Changing a minibinder against VirK

The target was the VirK protein from Bradyrhizobium jicamae.

Target sequence: METLVMNRPTRNTLWGCLLVLILAEFYSCDARAQERPFQFITLDCLFRGQLSTTIEQGKLATTVPKDTLAITLSNFDYDKHTAMMIGNAGSDEVSFIPSQKKAVLVQFSKTGNGFMTSVSEPIGGKAIAFHSRHSWLFGEPIISEYQADCKVRK

Starting minibinder: MEIEKVLVNIKKGGKKIKKVFKLNVPKNSTDPEELKKELLTPEQAEQYKLTARRVGGTLIIDVDMGEQ

Predicted structure:
């Protein structure tokens, strides 16, 4: 068997198959996009009131409340898409939606109210978060918005 | 039943909010269970704690929403 046959399509085909296998492993090993930055951490957040919106005399009324909310975010579960929010009124399991450089936490109550929280990936043990409460009582909105600095607990 | 201006003290996520509502309420009532029946959905009535009193004829309702 002449080496010319091996140097022609068989050798090029072998290198082409190797290249395809290497590229397939790169696509399969694109696991660097599967980094789980919230896994195994606890975030202690101090939320400060940013906006409170209600209806006054038929018009939207917006204030800046001076209150604070201490909320702990923990038990981020990438497989179940859940997390825990622990606050002054107790703890709640919430939906956990990780995204690029942030996560969103969502809870709806059977009373028709809802909470949404977004939190940045921690950098240097710190993150920022925003928390929105959409509550209605007696057919009128009581909407509040908070912002926080969060710290990773050891 | 009549429409009244009701002062409502709302406890939500450990914070208190005062707000005046125009509500259709039972005449002269301060009964929490009657007010819950008239003003709240069944889901809200199960979860929320409501008390009521009158001061000088003005109905004052305290509502604890029991939410974060």
């Amino acid at each position: 068997m002449e080496t010319l046959v091996m140097n022609r399509p068989t050798r090029n085909t072998l290198w082409g198959c190797l290249l395809v296998l290497i590229l397939a492993e790169f696509y399969s090993c694109d696991a660097r996009a599967q980094e789980r930055p919230f896994q195994f951490i606890t975030l202690d957040c101090l939320f400060r009131g940013q906006l409170s919106t209600t209806i006054e005399q038929g018009k939207l009324a917006t204030t800046v409340p001076k209150d604070t909310l201490a909320i702990t975010l923990s038990n981020f579960d990438y497989d179940k898409h859940t997390a825990m929010m622990i606050g002054n009124a107790g703890s709640d399991e919430v939906s956990f939606i990780p995204s690029q450089k942030k996560a969103v936490l969502v809870q709806f109550s059977k009373t028709g109210n809802g909470f949404m929280t977004s939190v940045s990936e921690p950098i240097g043990g710190k993150a920022i978060a925003f928390h929105s409460r959409h509550s209605w009582l007696f057919g009128e909105p009581i909407i509040s918005e908070y912002q926080a600095d969060c710290k990773v607990r050891k | 039943m009549e429409i009244e201006k009701v002062l409502v003290n709302i406890k939500k996520g450990g914070k208190k909010i005062k707000k005046v509502f125009k509500l259709n309420v039972p005449k002269n009532s301060t009964d929490p269970e009657e007010l819950k029946k008239e003003l709240l959905t069944p889901e809200q009535a199960e979860q929320y704690k409501l008390t009521a009193r009158r001061v000088g004829g003005t109905l004052i309702i305290d509502v604890d929403m029991g939410e974060q």

Nothing here was measured in an experiment; the structures and the effects on binding were all computed predictions.

The first design changed L to F at position 39 and E to Q at position 46, both in binder helices. L39 had rested against the target's F138, and E46 had grazed its K110. In a word, the prediction was worse, and by a lot. No reliable pose emerged, and neither change could be singled out.

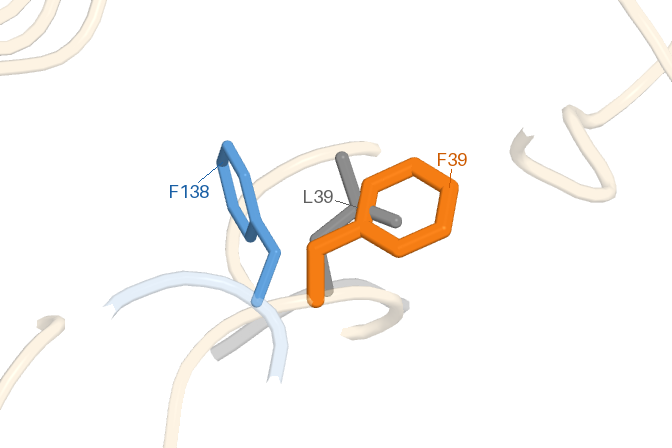
L to F at position 39 on the earlier pose beside F138, with the old side chain gray, the new orange and the target blue. Dashes in these pictures mark polar contacts in a single prediction; only those that persist from model to model count as bonds in the text.

Next came K to R at position 12 and F to L at position 21, on the binder's first and second strands. K12 had touched the target's R133 and hydrogen-bonded to I142's backbone and S144; F21 had lain against F138 and E140. Per the model, affinity probably fell. The pose shifted and L21 lost steady contact, while R12 made hydrogen bonds but sat near the positive R133. Lost packing or repulsion could have been responsible.

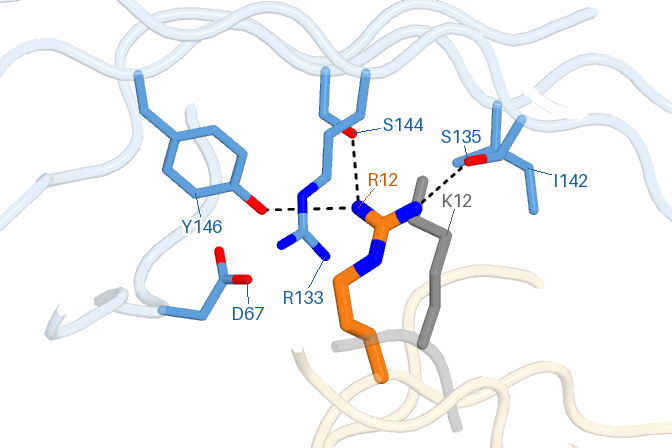
K to R at position 12, with target R133, S135, S144 and Y146.

We then had V to I at position 63, in the fourth strand, where valine had touched the target's F138. The predicted interface was about as good as that of the running best, still the starting design. Isoleucine also reached L137, apparently to little benefit, and was not kept.

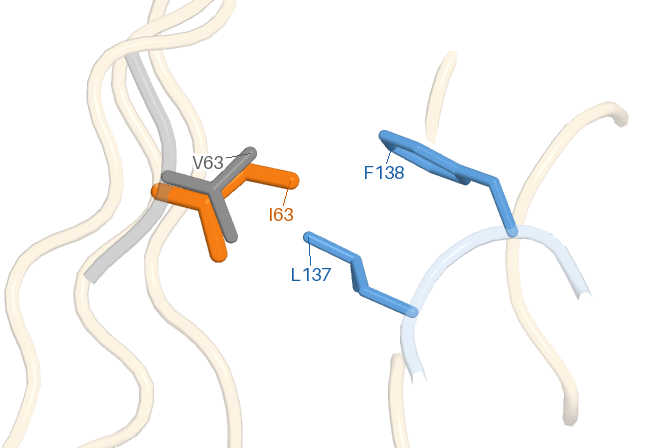
V to I at position 63, with target L137 and F138.

Now consider F to Q at position 21, replacing the ring that met the target's F138 and E140. Against the running best, predicted affinity was far lower. The model found no dependable pose, which suggested that a polar amide could not substitute for aromatic packing here.

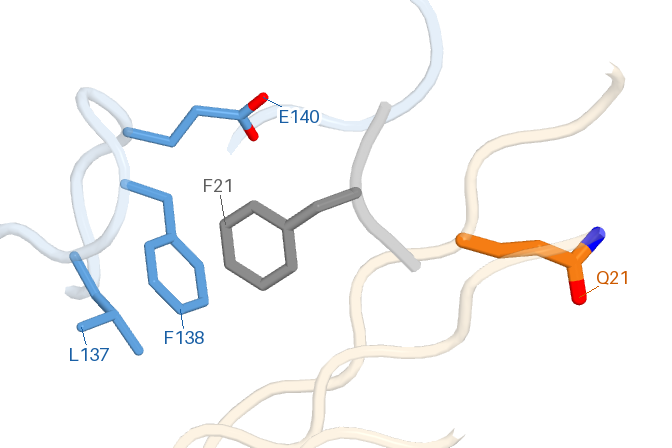
F to Q at position 21 on the earlier pose, with target L137, F138 and E140.

Another design changed I to V at position 17, a second-strand residue that had only brushed the target's I142. I'd sum up the prediction as neutral. Valine made no lasting contact, but there had probably been little to lose. Isoleucine stayed.

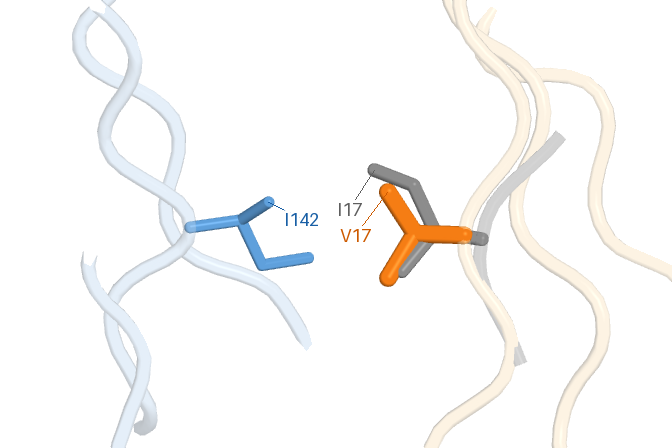
I to V at position 17, with target I142.

Then came F to D at position 21 with Q to Y at position 44. F21 had met the target's F138 and E140, and Q44, in the second helix, its T111. The model expected a steep drop in affinity. It could not settle on a pose. Swapping a ring for an acid near E140 was a plausible cause, though the tyrosine may have contributed.

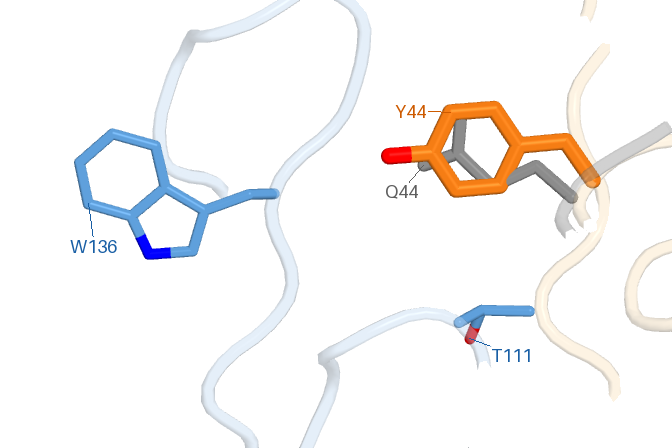
Q to Y at position 44 on the earlier pose, with target T111 and W136.

On the first strand, we had V to L at position 8, where valine had sat against the target's F138. The predicted interface was much poorer than that of the running best. There was no trustworthy pose to inspect; perhaps the site had no room for a larger side chain.

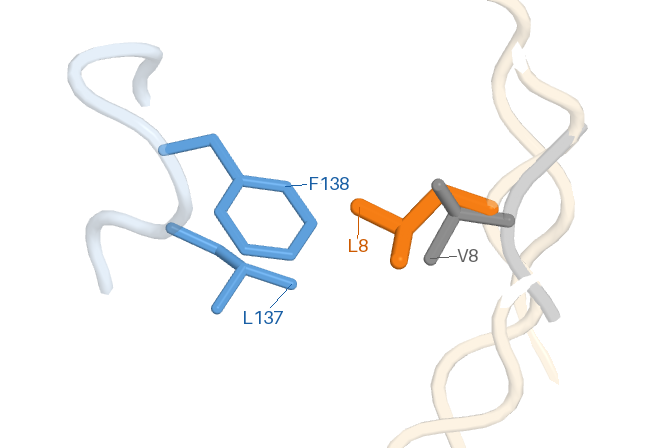
V to L at position 8 on the earlier pose, with target L137 and F138.

At the binder's tail came Q to Y at position 68. Glutamine had hydrogen-bonded to the backbone of the target's G87 and G90, and through its own backbone to R133. Predicted affinity was higher, making this the running best. Tyrosine kept the R133 bond, added one to Q107, and packed against I71, M85, D92, Q107, F115 and H131. It probably helped by covering that partly hydrophobic patch.

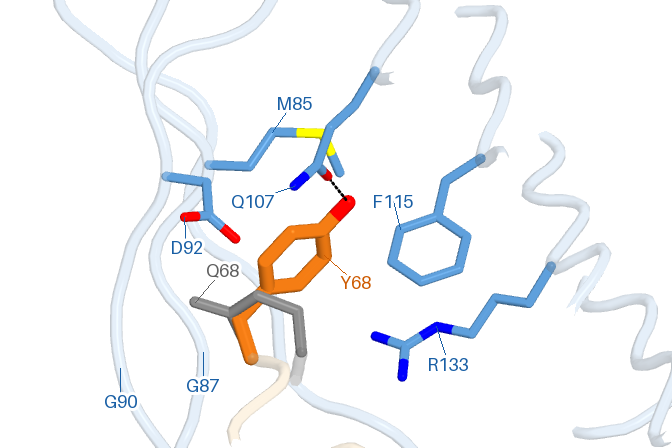
Q to Y at position 68, with target M85, D92, Q107, F115 and R133.

The next design combined L to N at position 40 with Y to Q at position 68. L40, in a loop, had touched the target's F138, and Y68 had covered the patch around M85. My summary of the prediction would be much worse. No convincing pose appeared. Since the starting design had tolerated Q68, I suspected the polar asparagine beside F138, though it was never tested alone.

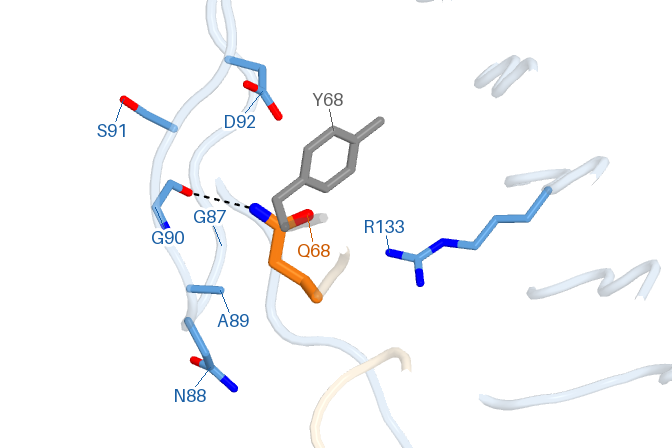
Y to Q at position 68, with target G87, G90, D92 and R133.

Take V to I at position 8, again replacing the valine against the target's F138. Per the model, this probably weakened binding greatly. Isoleucine still touched F138, while the binder's E46 lost a salt bridge to K110 and its E67 a hydrogen bond to N113. Local contacts did not explain the drop, but both isoleucine and leucine pointed to a size limit.

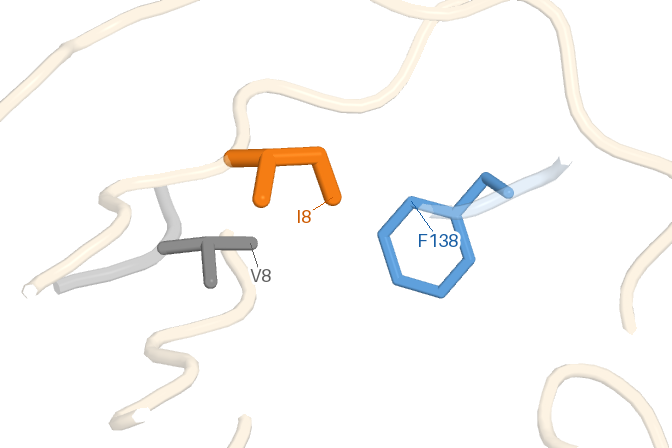
V to I at position 8, with target F138.

Then we had K to L at position 12 and G to N at position 66. K12 had lain against the target's R133 and S135; G66, in the tail, had made no steady contact. The predicted interface improved, and both changes entered the running best. L12 packed on S135 and I142, N66 grazed A89, and the binder's M65 reached L137. Removing a positive charge near R133 may have helped, but the credit belonged to the pair.

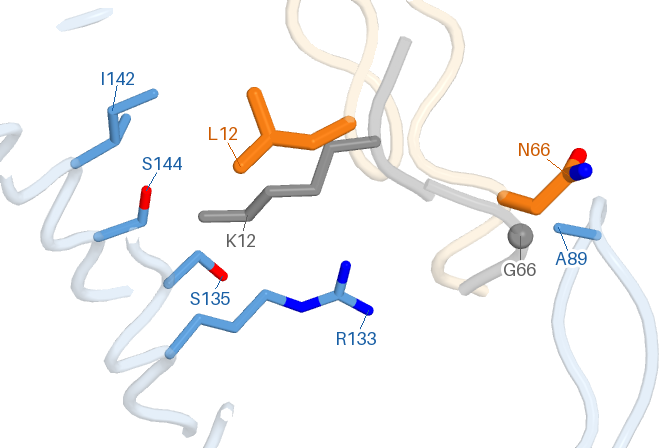
K to L at position 12 and G to N at position 66, with target A89, R133, S135 and I142.

Next was L to P at position 23, a second-strand leucine that had leaned on the target's F138. Versus the running best, computed affinity was far lower. Proline had no steady target contact and, lacking a backbone NH, may also have disturbed the strand.

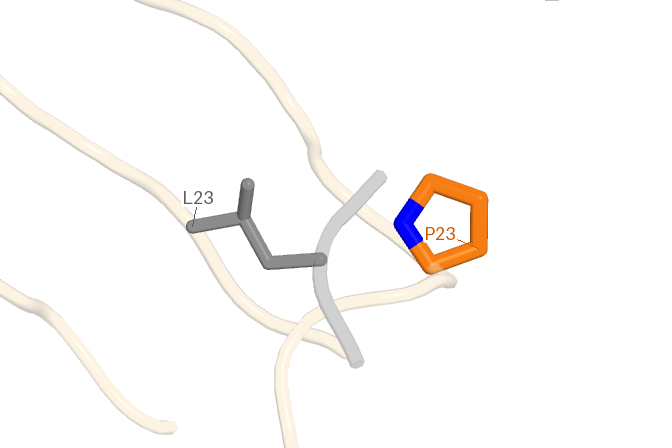
L to P at position 23, with the old binder laid onto the new pose.

Back at the tail came Y to L at position 68. Tyrosine had been touching the target's M85, G87, A89 and D92 and hydrogen-bonding to Q107. In a word, the prediction was better, and this became the running best. Leucine packed against M85, G90 and S91 and kept the backbone bond to R133, while the binder's E67 gained a salt bridge to R133. Hydrophobic contact with M85, rather than the ring itself, seemed to be what counted.

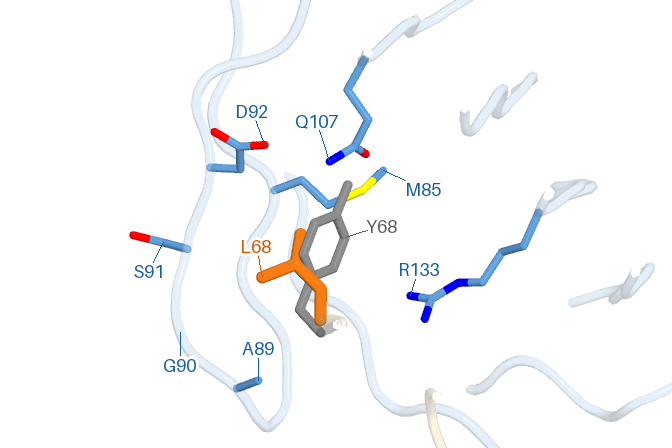
Y to L at position 68, with target M85, G90, S91, Q107 and R133.

Another design paired G to L at position 13 with E to Q at position 46. G13, in a loop, had skimmed the target's L69 and R133, and E46 its K110. The model suggested weaker binding. L13 packed on L69, R133 and Y146, while Q46 lost touch. The turn may have needed glycine's flexibility, or the lost charge may have mattered.

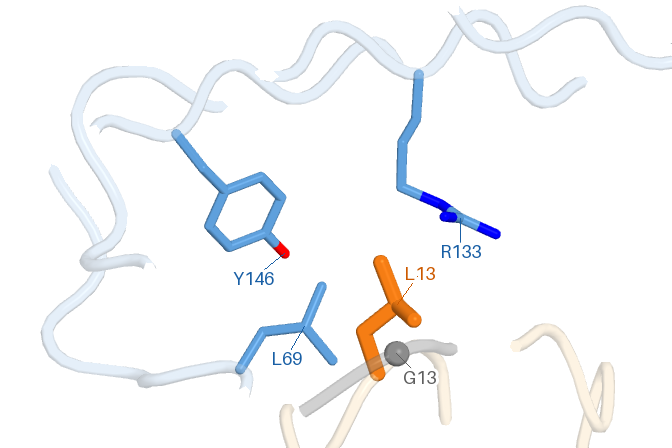
G to L at position 13, with target L69, R133 and Y146.

Then came F to P at position 21, removing the ring from the target's F138 and E140. The predicted interface fell far short of the running best. Proline touched only E140, and the binder's K19 lost its bonds to I55 and E56. Lost packing and a distorted strand were both likely reasons.

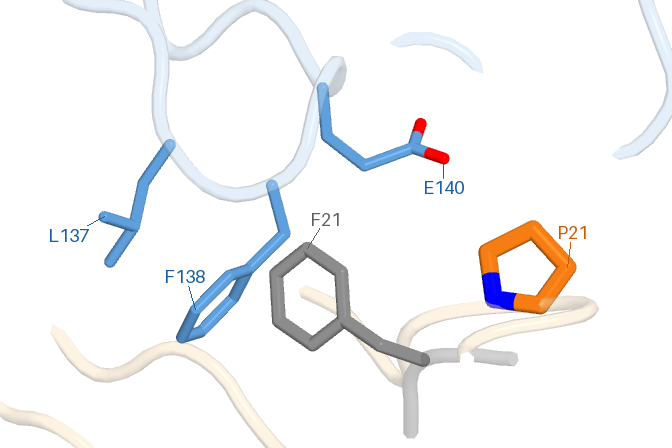
F to P at position 21, with target L137, F138 and E140.

We also had F to Y at position 21, at that same contact with the target's F138 and E140. Predicted affinity was similar, and phenylalanine stayed. Tyrosine preserved both contacts, supporting the idea that this position needed an aromatic ring.

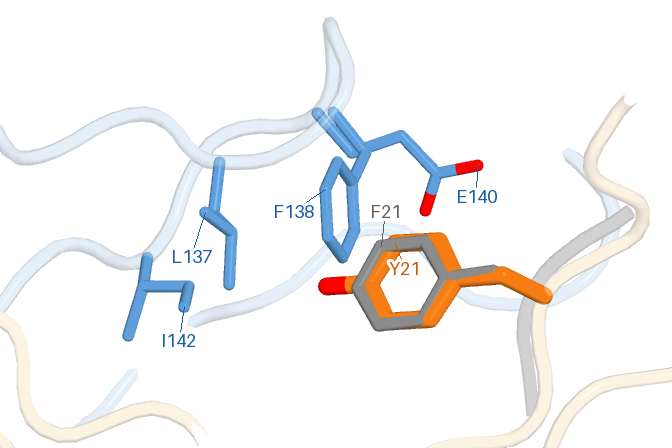
F to Y at position 21, with target L137, F138, E140 and I142.

On the same strand came K to Q at position 15. Lysine had touched the target's D67 and hydrogen-bonded to S144. I'd call the prediction better, and it gave us a new running best. Glutamine kept the S144 bond and packed on Y146, while the backbones of binder L12 and K16 gained bonds to R133 and D67, respectively. The shorter, neutral side chain may have let these strands seat more closely.

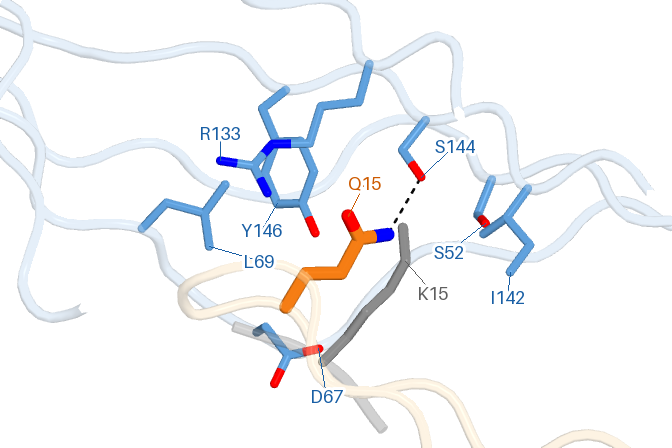
K to Q at position 15, with target D67, R133, S144 and Y146.

Next came L to H at position 23, where leucine had packed against the target's F138. Per the model, affinity probably declined. Histidine still reached F138, but its polar ring presumably suited that hydrophobic contact less well.

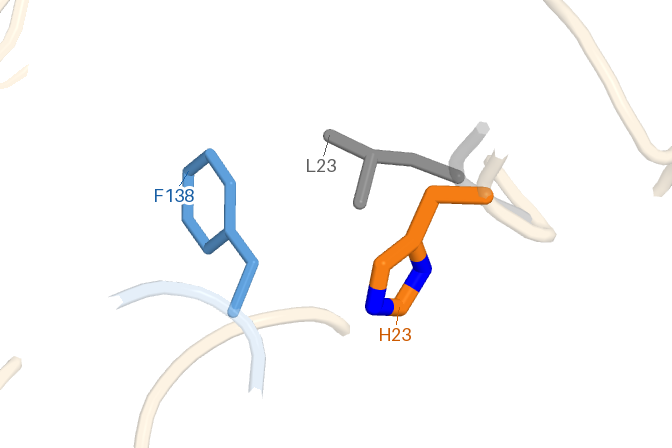
L to H at position 23, with target F138.

Then we had K to E at position 19 and E to D at position 43. K19 had formed salt bridges with the target's E56 and E140 and a hydrogen bond to I55's backbone; E43, in the second helix, had touched K110 and T111. The predicted interface was much worse. The pose shifted, E19 lost steady contact, and D43 kept only K110. Reversing a charge beside two glutamates was the likelier cause, though it was not isolated.

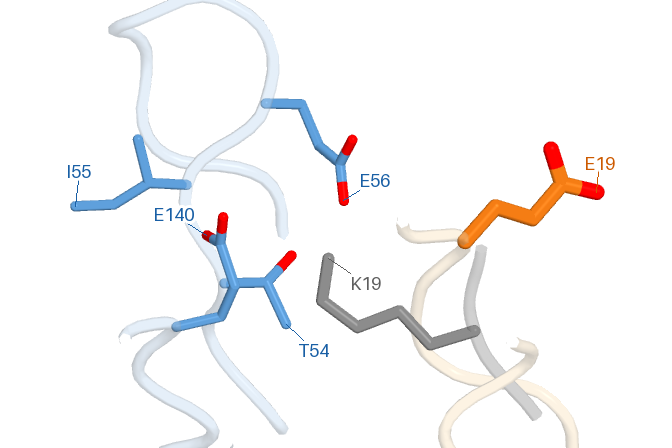
K to E at position 19, with target T54, I55, E56 and E140.

The best design overall carried K to L at position 12, K to Q at position 15, G to N at position 66 and Q to L at position 68. It was predicted to bind far better than the start, with a confidently modelled interface.

Its sequence was: MEIEKVLVNIKLGGQKIKKVFKLNVPKNSTDPEELKKELLTPEQAEQYKLTARRVGGTLIIDVDMNEL

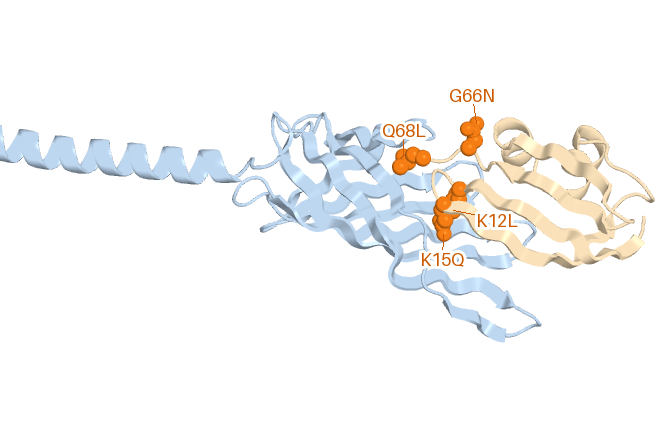
The final complex, with the target pale blue, the binder pale orange and the changed side chains as orange spheres.

So what did this target want? The predictions favored a snug hydrophobic cluster around its F138: a small valine at binder position 8, an aromatic ring at 21, and leucine at 23, with L39 and L40 retained. They favored keeping lysine at 19, facing the target's E56 and E140, along with the binder's E43, Q44, Q47 and Y48 around T111. Gains came from a neutral hydrogen-bonding side chain at 15 near the target's S144, a hydrophobic one at 68 against M85, and leucine at 12 near R133, tested only together with N66. The predictions argued against extra bulk at 8, proline at 21 or 23, polar replacements for the hydrophobic residues around F138 and, less certainly, placing like charges beside R133 or the two glutamates.